An arginine surrounded by acidic side chains from the binder is the most distinctive residue of this site on the putative N-acetyltransferase YjaB from Rhodobacterales. The structures and binding effects described here all come from computation, and none has been measured.

Target sequence: MSPSPARLRHVPQLAAILWSFTRDTPWLPQVRSRRTDLGLLTKVVRRGWVRLIRDGRGPAGFIARDGARVHAIYVHPRARGKGLGRLLLDDAKSCADRLELYVVQANKPARQFYAAQGFAEVSRSSGVGNDESLPDILMVWPPHKPAPEKAMT

Starting binder, an 85-residue minibinder: MSFDELMREIEELLDELFERFMRKFQEKARQNDDDDDDDDEDDFDELLDEFEFIIKLENRMKEIKRTGDIEQAQYLYDRLKRLAQ

Co-folded model of the target and the binder:
């Protein structure tokens, strides 16, 4: 299984993955309608920000990324525990020298996942101004690189 | 109908229009699923125009909910009923 670009024909199935996470996440307030979610997802797919990974039943996970910024990773419940999140991040790492993301502090499984993928916490916020008004964490990969000695001028 | 009842009915009609749209989107996506890597985004232009229209109606509902304008709520409700027929 290797990631590939998402197209508009994939959007309904990607939206179903997103909505499965929202439905199954009790600490997450419902601040956006499904109509708004679909509009945002359609927009980022059209911008070329989305790559997906398939299983035998179709799209099973996706990542939305703009350059260094990872906006979201979602995996279908049927495909959890099969390393798809890692494969999506490995793909992103092959396309960018640095990645950054925000994760809600309450989302402990995601925080543990990103730490295991080599992300490090940089800062925290109270969540004032984010869409959910929930405390979050900025995490970055790689956590820090020493300055290249040969590139010094 | 009270303002609160109108707003509930408006939300239900918007959900109905959205579900009709989603069925069209899913069917169109299925018809295009076997294309190779070629982009077929042109095939979705009419669906995306319909979606943009639904979003405009939702934004109008949100504005009416904010202002409490029962006459505008009645107008939107009547319009949505015609669209949902």
């Amino acid at each position: 299984m290797s990631p590939s670009p998402a197209r508009l024909r994939h959007v309904p199935q990607l939206a179903a993955i997103l909505w499965s996470f929202t439905r199954d996440t009790p600490w997450l307030p419902q601040v956006r309608s499904r109509r708004t979610d679909l509009g945002l997802l359609t927009k980022v797919v059209r911008r070329g920000w989305v790559r997906l990974i398939r299983d035998g039943r179709g799209p099973a996970g996706f990542i939305a990324r703009d350059g260094a910024r990872v906006h979201a990773i979602y995996v279908h419940p049927r495909a959890r525990g099969k390393g798809l999140g890692r494969l999506l991040l490995d793909d992103a790492k092959s396309c960018a020298d640095r990645l950054e993301l925000y994760v809600v502090q309450a989302n402990k499984p995601a925080r543990q996942f990103y730490a295991a993928q080599g992300f490090a916490e940089v800062s925290r916020s109270s969540g004032v101004g984010n869409d959910e008004s929930l405390p979050d964490i900025l995490m970055v990969w790689p956590p820090h690189k020493p300055a290249p000695e040969k590139a010094m001028t | 109908m009270s303002f609160d009842e109108l707003m509930r009915e408006i939300e239900e009609l918007l959900d109905e229009l959205f579900e009709r749209f989603m069925r069209k989107f899913q069917e169109k996506a299925r018809q295009n699923d076997d294309d190779d890597d070629d982009d077929d985004e042109d095939d979705f232009d009419e669906l995306l125009d319909e979606f943009e229209f639904i979003i405009k109606l939702e934004n109008r509902m949100k504005e009416i909910k904010r202002t409490g304008d029962i006459e505008q709520a009645q107008y939107l409700y009547d319009r949505l009923k015609r669209l949902a027929q």

That arginine is the target's Arg35, which forms salt bridges with binder Glu11, Asp15 and Glu58. The rest of the mostly helical site mixes more arginines (Arg9, Arg34, Arg46) with nonpolar residues such as Leu8, Val11, Pro12, Trp19 and Leu38. The binder covers it with two helices. Every mutation below is in the binder, and each step is compared with the baseline, the best design so far.

Step 1 is F44N+L48Q+F51Y, and the modelled interface deteriorates sharply. On the binder's second helix, Phe44 rests on target Leu8 and Arg9, Leu48 on target Arg46, and Phe51 on target Leu38 and Gly39. The variant has no reliable placement, so its contacts are unknown. Making three packing residues more polar at once probably costs too much hydrophobic contact.

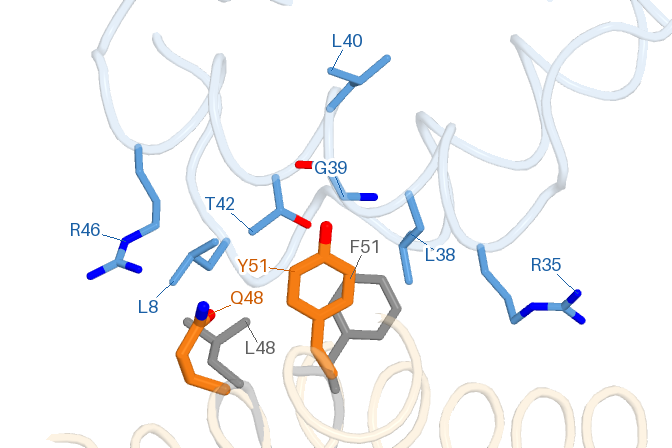
F51Y and L48Q laid onto the baseline pose near target Leu38, Gly39 and Arg46, with old side chains gray, new ones orange and target residues blue. These views use one predicted model apiece and draw its polar contacts as dashes; some don't hold up in repeat predictions, and the text doesn't count them.

With E41D+K62E, step 2 is predicted to bind much worse. Binder Glu41, in the second helix, packs against target Leu8 and pairs with target Arg46. The shorter aspartate stays on Leu8 and hydrogen-bonds to its backbone, but loses the salt bridge. Binder position 62 gives up only a glancing contact with target Thr36, so the lost reach at 41 is a plausible cause.

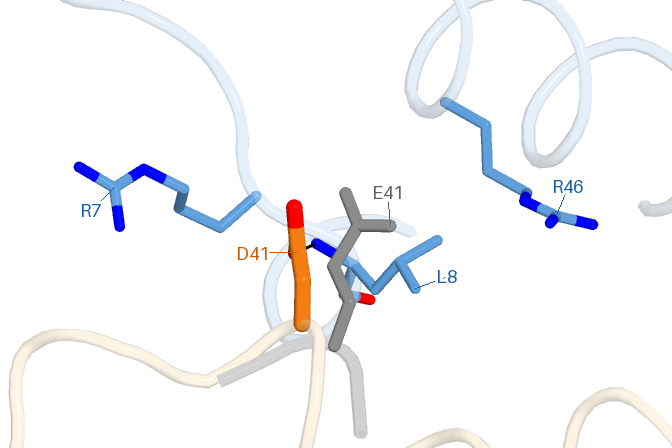
E41D beside target Arg7, Leu8 and Arg46.

Step 3 brings F25W+D33E, which is predicted to strengthen binding. Phe25, in the binder's first helix, lies against target Val11, Pro12 and Leu38. Tryptophan keeps all three, reaches target Thr42 and hydrogen-bonds to the backbone of target Leu8, which its indole NH can do and a phenyl ring cannot. Binder loop residue 33 goes from brushing target Arg9 to no lasting contact, so Trp25 is the likelier contributor. Both mutations enter the baseline.

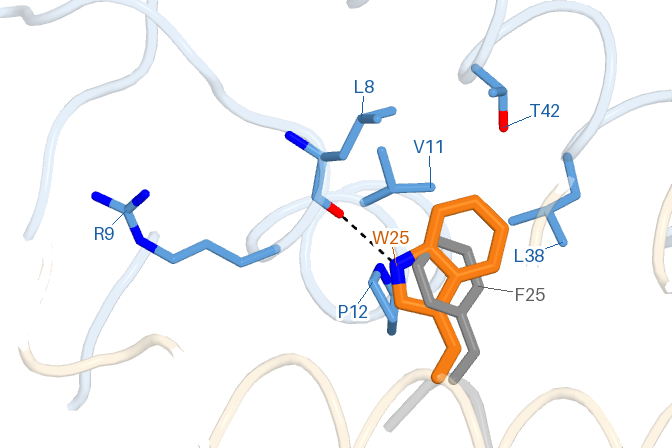
F25W among target Leu8, Val11, Pro12, Leu38 and Thr42.

The D38G+L47V+L48I variant of step 4 is expected to be a weaker binder. Binder residue 48 trades target Arg46 for target Leu8. Binder residue 38 only grazes target Arg7 before and after, and 47 stays off the interface. Glycine and valine both favor helices less than the residues they replace, so a less stable second helix may be involved.

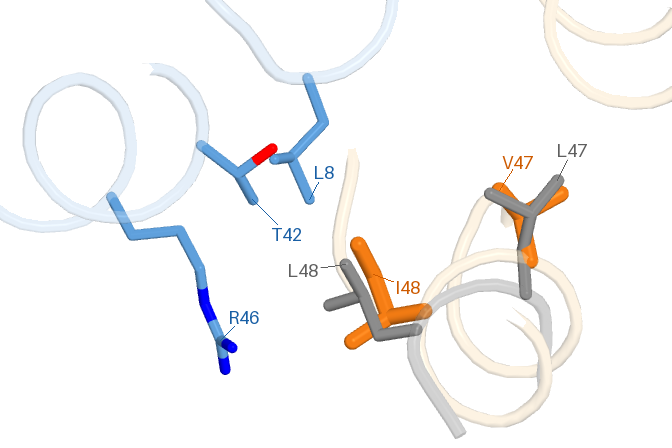
L48I and L47V, with target Leu8, Thr42 and Arg46.

In step 5, D38G+D40E+L48I, the modelled interaction gets weaker. Binder Asp40 touches target Arg7 and forms a salt bridge with target Arg9, whereas Glu40 holds neither. Binder Gly38 makes no steady contact, and Ile48 only skims target Thr42 and Arg46. Binder Phe18 and Met22 also leave target Trp19. This step shares D38G and L48I with the previous one, so their effects cannot be separated.

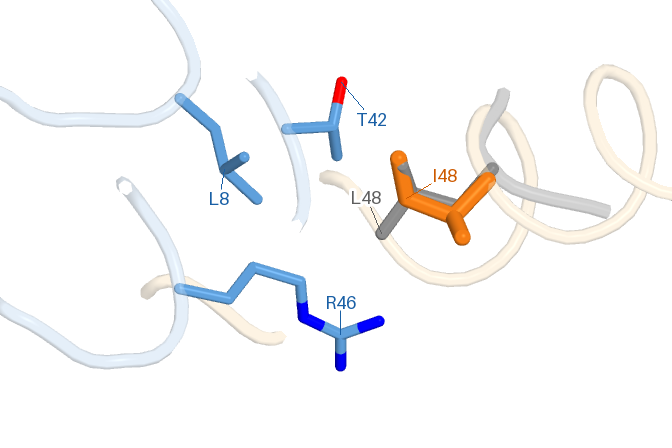
L48I near target Leu8, Thr42 and Arg46.

Step 6 tries Q26R+D40E and leaves predicted binding about the same, so the baseline stays. Binder Arg26 lies on target Pro12 just as glutamine does. This time Glu40 keeps the salt bridge to target Arg9 and adds hydrogen bonds to the backbone of target Leu8 and Arg9, while binder Glu41 loses its pairing with target Arg46. Gains and losses may cancel, and it seems either acid can serve at 40.

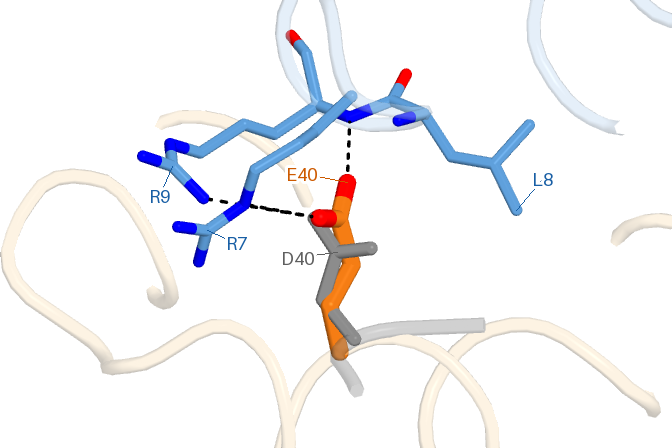
D40E next to target Arg7, Leu8 and Arg9.

For step 7, D37W+F44I, the modelled interface deteriorates badly. Asp37, in the binder's loop, makes a backbone hydrogen bond to target Arg7, while tryptophan leans on target Arg9 instead. Binder Ile44 hardly reaches target Leu8 and leaves Arg9, both of which the phenyl ring covers. A new salt bridge from binder Asp39 to Arg7 comes with the loss of the one from binder Glu41 to target Arg46, suggesting an unfavorable shift at this end of the interface.

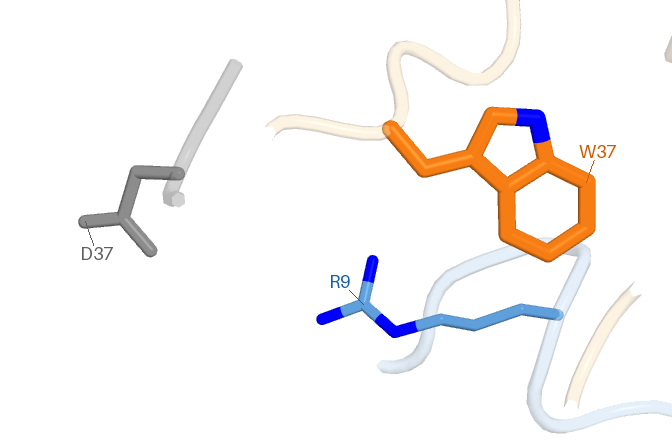
D37W by target Arg9, with the old binder laid onto the new pose.

Step 8, F18W+L48S+E58Y, is predicted to weaken binding severely. In the baseline, binder Phe18 sits among target Trp19, Arg34, Arg35 and Leu38, and Leu48 meets target Arg46. Binder Glu58 hydrogen-bonds to target Ser33 and pairs with Arg35. No trustworthy pose emerges for the variant. A bulkier ring, a smaller polar residue and a lost charge could each contribute.

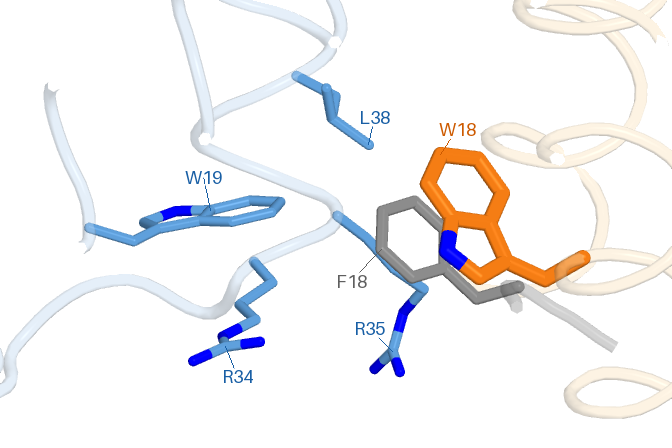
F18W with target Trp19, Arg34, Arg35 and Leu38.

F18W+F44I follows in step 9 and is expected to be a far weaker binder. It alters a ring on each binder helix, Phe18 by target Arg35 and Leu38, and Phe44 over target Leu8 and Arg9. The complex again cannot be placed with confidence. Tryptophan may crowd its four target neighbors, but F44I also features in the large loss of step 7, so neither can be singled out.

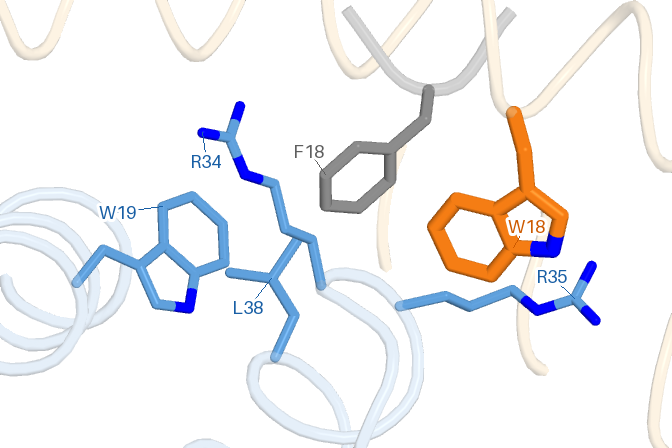
F18W amid target Trp19, Arg34, Arg35 and Leu38.

At step 10, E41A+F44N+F51W, the modelled interaction gets much weaker, and no dependable pose remains. Alanine at binder 41 cannot pair with target Arg46, and asparagine at 44 offers little nonpolar surface to target Leu8. Tryptophan at 51 adds bulk opposite target Leu38 and Gly39, where the target's helix backbone may leave little room.

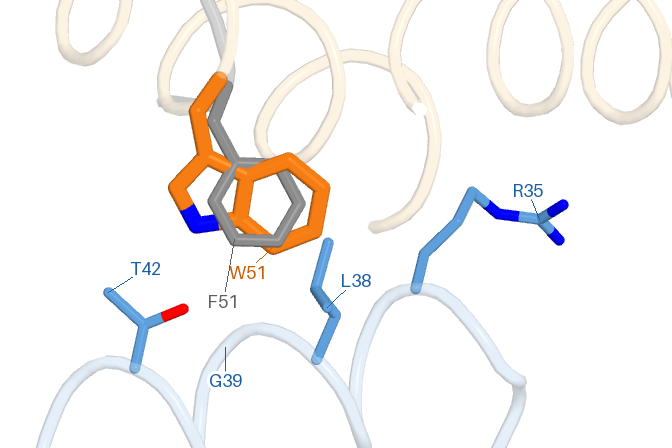
F51W laid onto the baseline pose, near target Arg35, Leu38, Gly39 and Thr42.

Step 11 combines A29Y+D37R+E41V and is predicted to bind far worse. Binder Tyr29 extends alanine's contact with target Arg9 to target His10 and Gln13. However, Arg37 loses the backbone hydrogen bond to target Arg7, and Val41 lets go of target Leu8 and Arg46. Binder Trp25 and Leu48 also slip off target Thr42 and Arg46, respectively. Removing two acids and adding a positive charge probably suits this arginine-rich surface poorly.

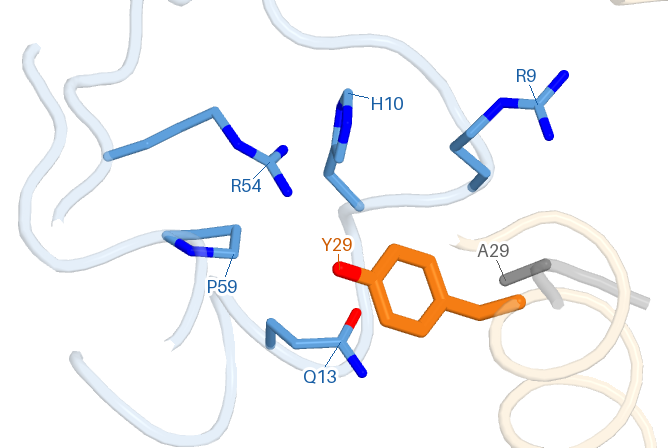
A29Y with target Arg9, His10 and Gln13.

The pair in step 12, E11Q+F51W, is predicted to weaken binding drastically. Binder Glu11 is only marginally in touch with target Arg35 in this baseline, whereas Phe51 packs against target Leu38 and Gly39. The variant's position on the target is uncertain. Crowding by the larger ring would fit steps 1 and 10, although the lost negative charge may matter too.

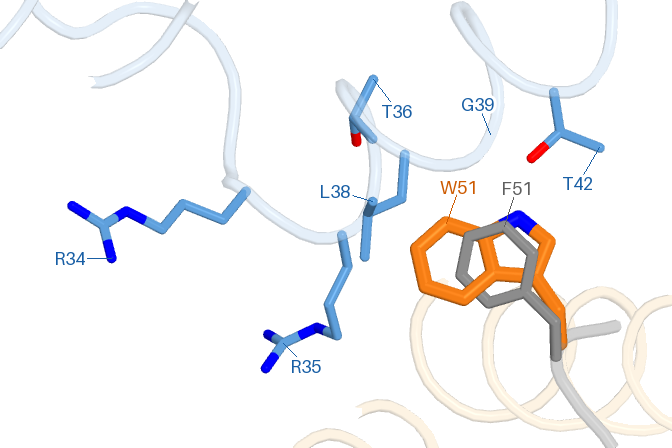
F51W facing target Arg35, Leu38, Gly39 and Thr42.

Step 13 makes F44D+L48F, and the modelled interface deteriorates greatly, with no credible pose to inspect. Aspartate at binder 44 could in principle pair with target Arg9, but it strips away the ring that also covers target Leu8. Phenylalanine at binder 48 may be too bulky for the spot leucine fills beside target Arg46.

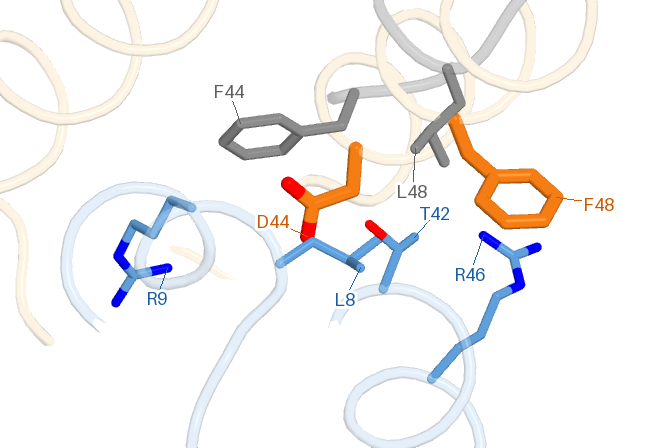
F44D and L48F near target Leu8, Arg9, Thr42 and Arg46.

With D35N+L48I+F51L in step 14, the modelled interface improves. Binder Ile48 touches target Leu8, Thr42 and Arg46, where leucine reaches only Arg46. Binder Leu51 keeps target Leu38 and releases Gly39, while binder Phe21 takes over from Trp25 on Leu38. Binder loop residue 35 just brushes target Arg9 either way. Since L48I also appears in two variants predicted to bind worse, its value seems to depend on its partners. Perhaps the smaller residue at 51 lets the helix settle closer. All three mutations join the baseline.

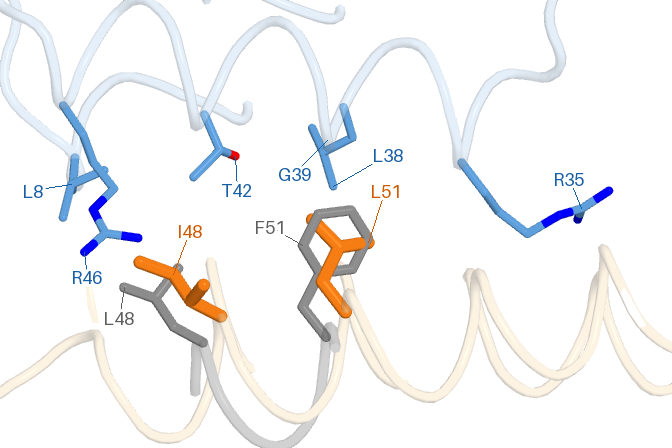
F51L and L48I with target Leu8, Leu38, Gly39, Thr42 and Arg46.

Step 15, D38E+E46D+L51N, is expected to be a weaker binder. Binder Glu38 gains a backbone hydrogen bond to target Arg9, and binder residue 46 remains out of contact. Binder Asn51 only grazes target Arg35, Leu38 and Gly39, in place of leucine's packing on Leu38. Although binder Trp25 and Asp40 pick up contacts, the loss of that hydrophobic match probably outweighs them.

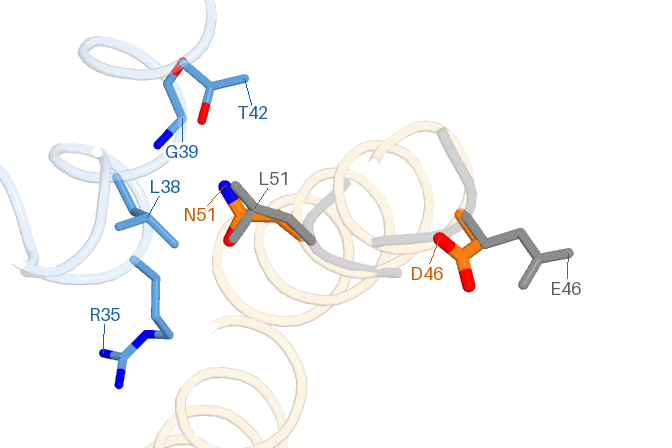
L51N and E46D, with target Arg35, Leu38, Gly39 and Thr42.

R23E+F44L, in step 16, is predicted to bind worse. Binder residue 23 has no steady target contact with either charge, and Leu44 still meets target Leu8 and Arg9. Binder Asp45 even gains a salt bridge to target Arg46, and Trp25 returns to target Leu38, so the contacts do not explain the decline. A flat ring may simply cover Leu8 and Arg9 better than leucine can.

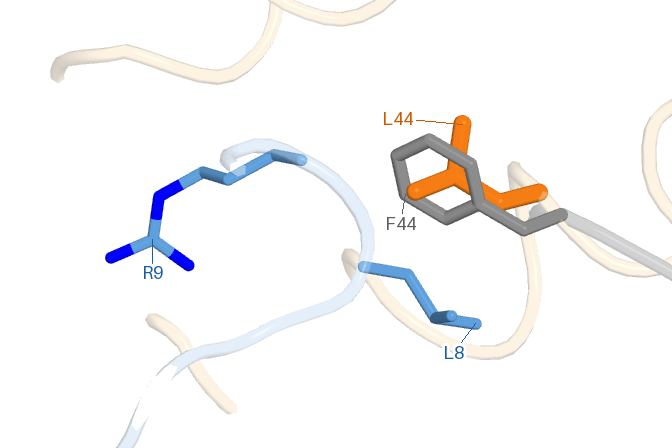
F44L against target Leu8 and Arg9.

The best design is therefore that of step 14, carrying F25W+D33E+D35N+L48I+F51L. It has a confidently modelled interface and is predicted to bind far better than the start.

Final sequence: MSFDELMREIEELLDELFERFMRKWQEKARQNEDNDDDDDEDDFDELIDELEFIIKLENRMKEIKRTGDIEQAQYLYDRLKRLAQ

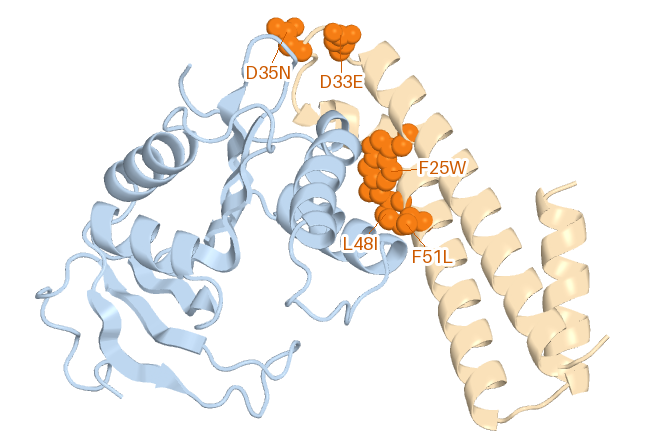
The whole final complex, with the target pale blue, the binder pale orange and side chains that differ from the start as orange spheres.

For this target, the predictions favor a hydrophobic core flanked by acids, though every mutation was tried in company and single-position preferences remain inferences. On the binder's first helix, Phe18, Phe21 and Met22 gather around target Leu38, and Trp25 combines packing on target Val11 and Pro12 with a hydrogen bond to the backbone of target Leu8. On the second, the favored set is phenylalanine at 44 over target Leu8 and Arg9, with medium-sized aliphatic residues at 48 and 51, best seen as isoleucine and leucine together.

Around that core, binder Asp15 and Glu58 pair with target Arg35, Glu19 with target Arg34, Asp40 with target Arg9, and Glu41 with target Arg46. The predictions favor keeping these acids, including the full glutamate length at 41, along with the binder's loop Asp37. They disfavor variants with polar residues at binder 44, 48 or 51, larger rings at 18 or 51, glycine at 38, or any of the replacements tried for Phe44.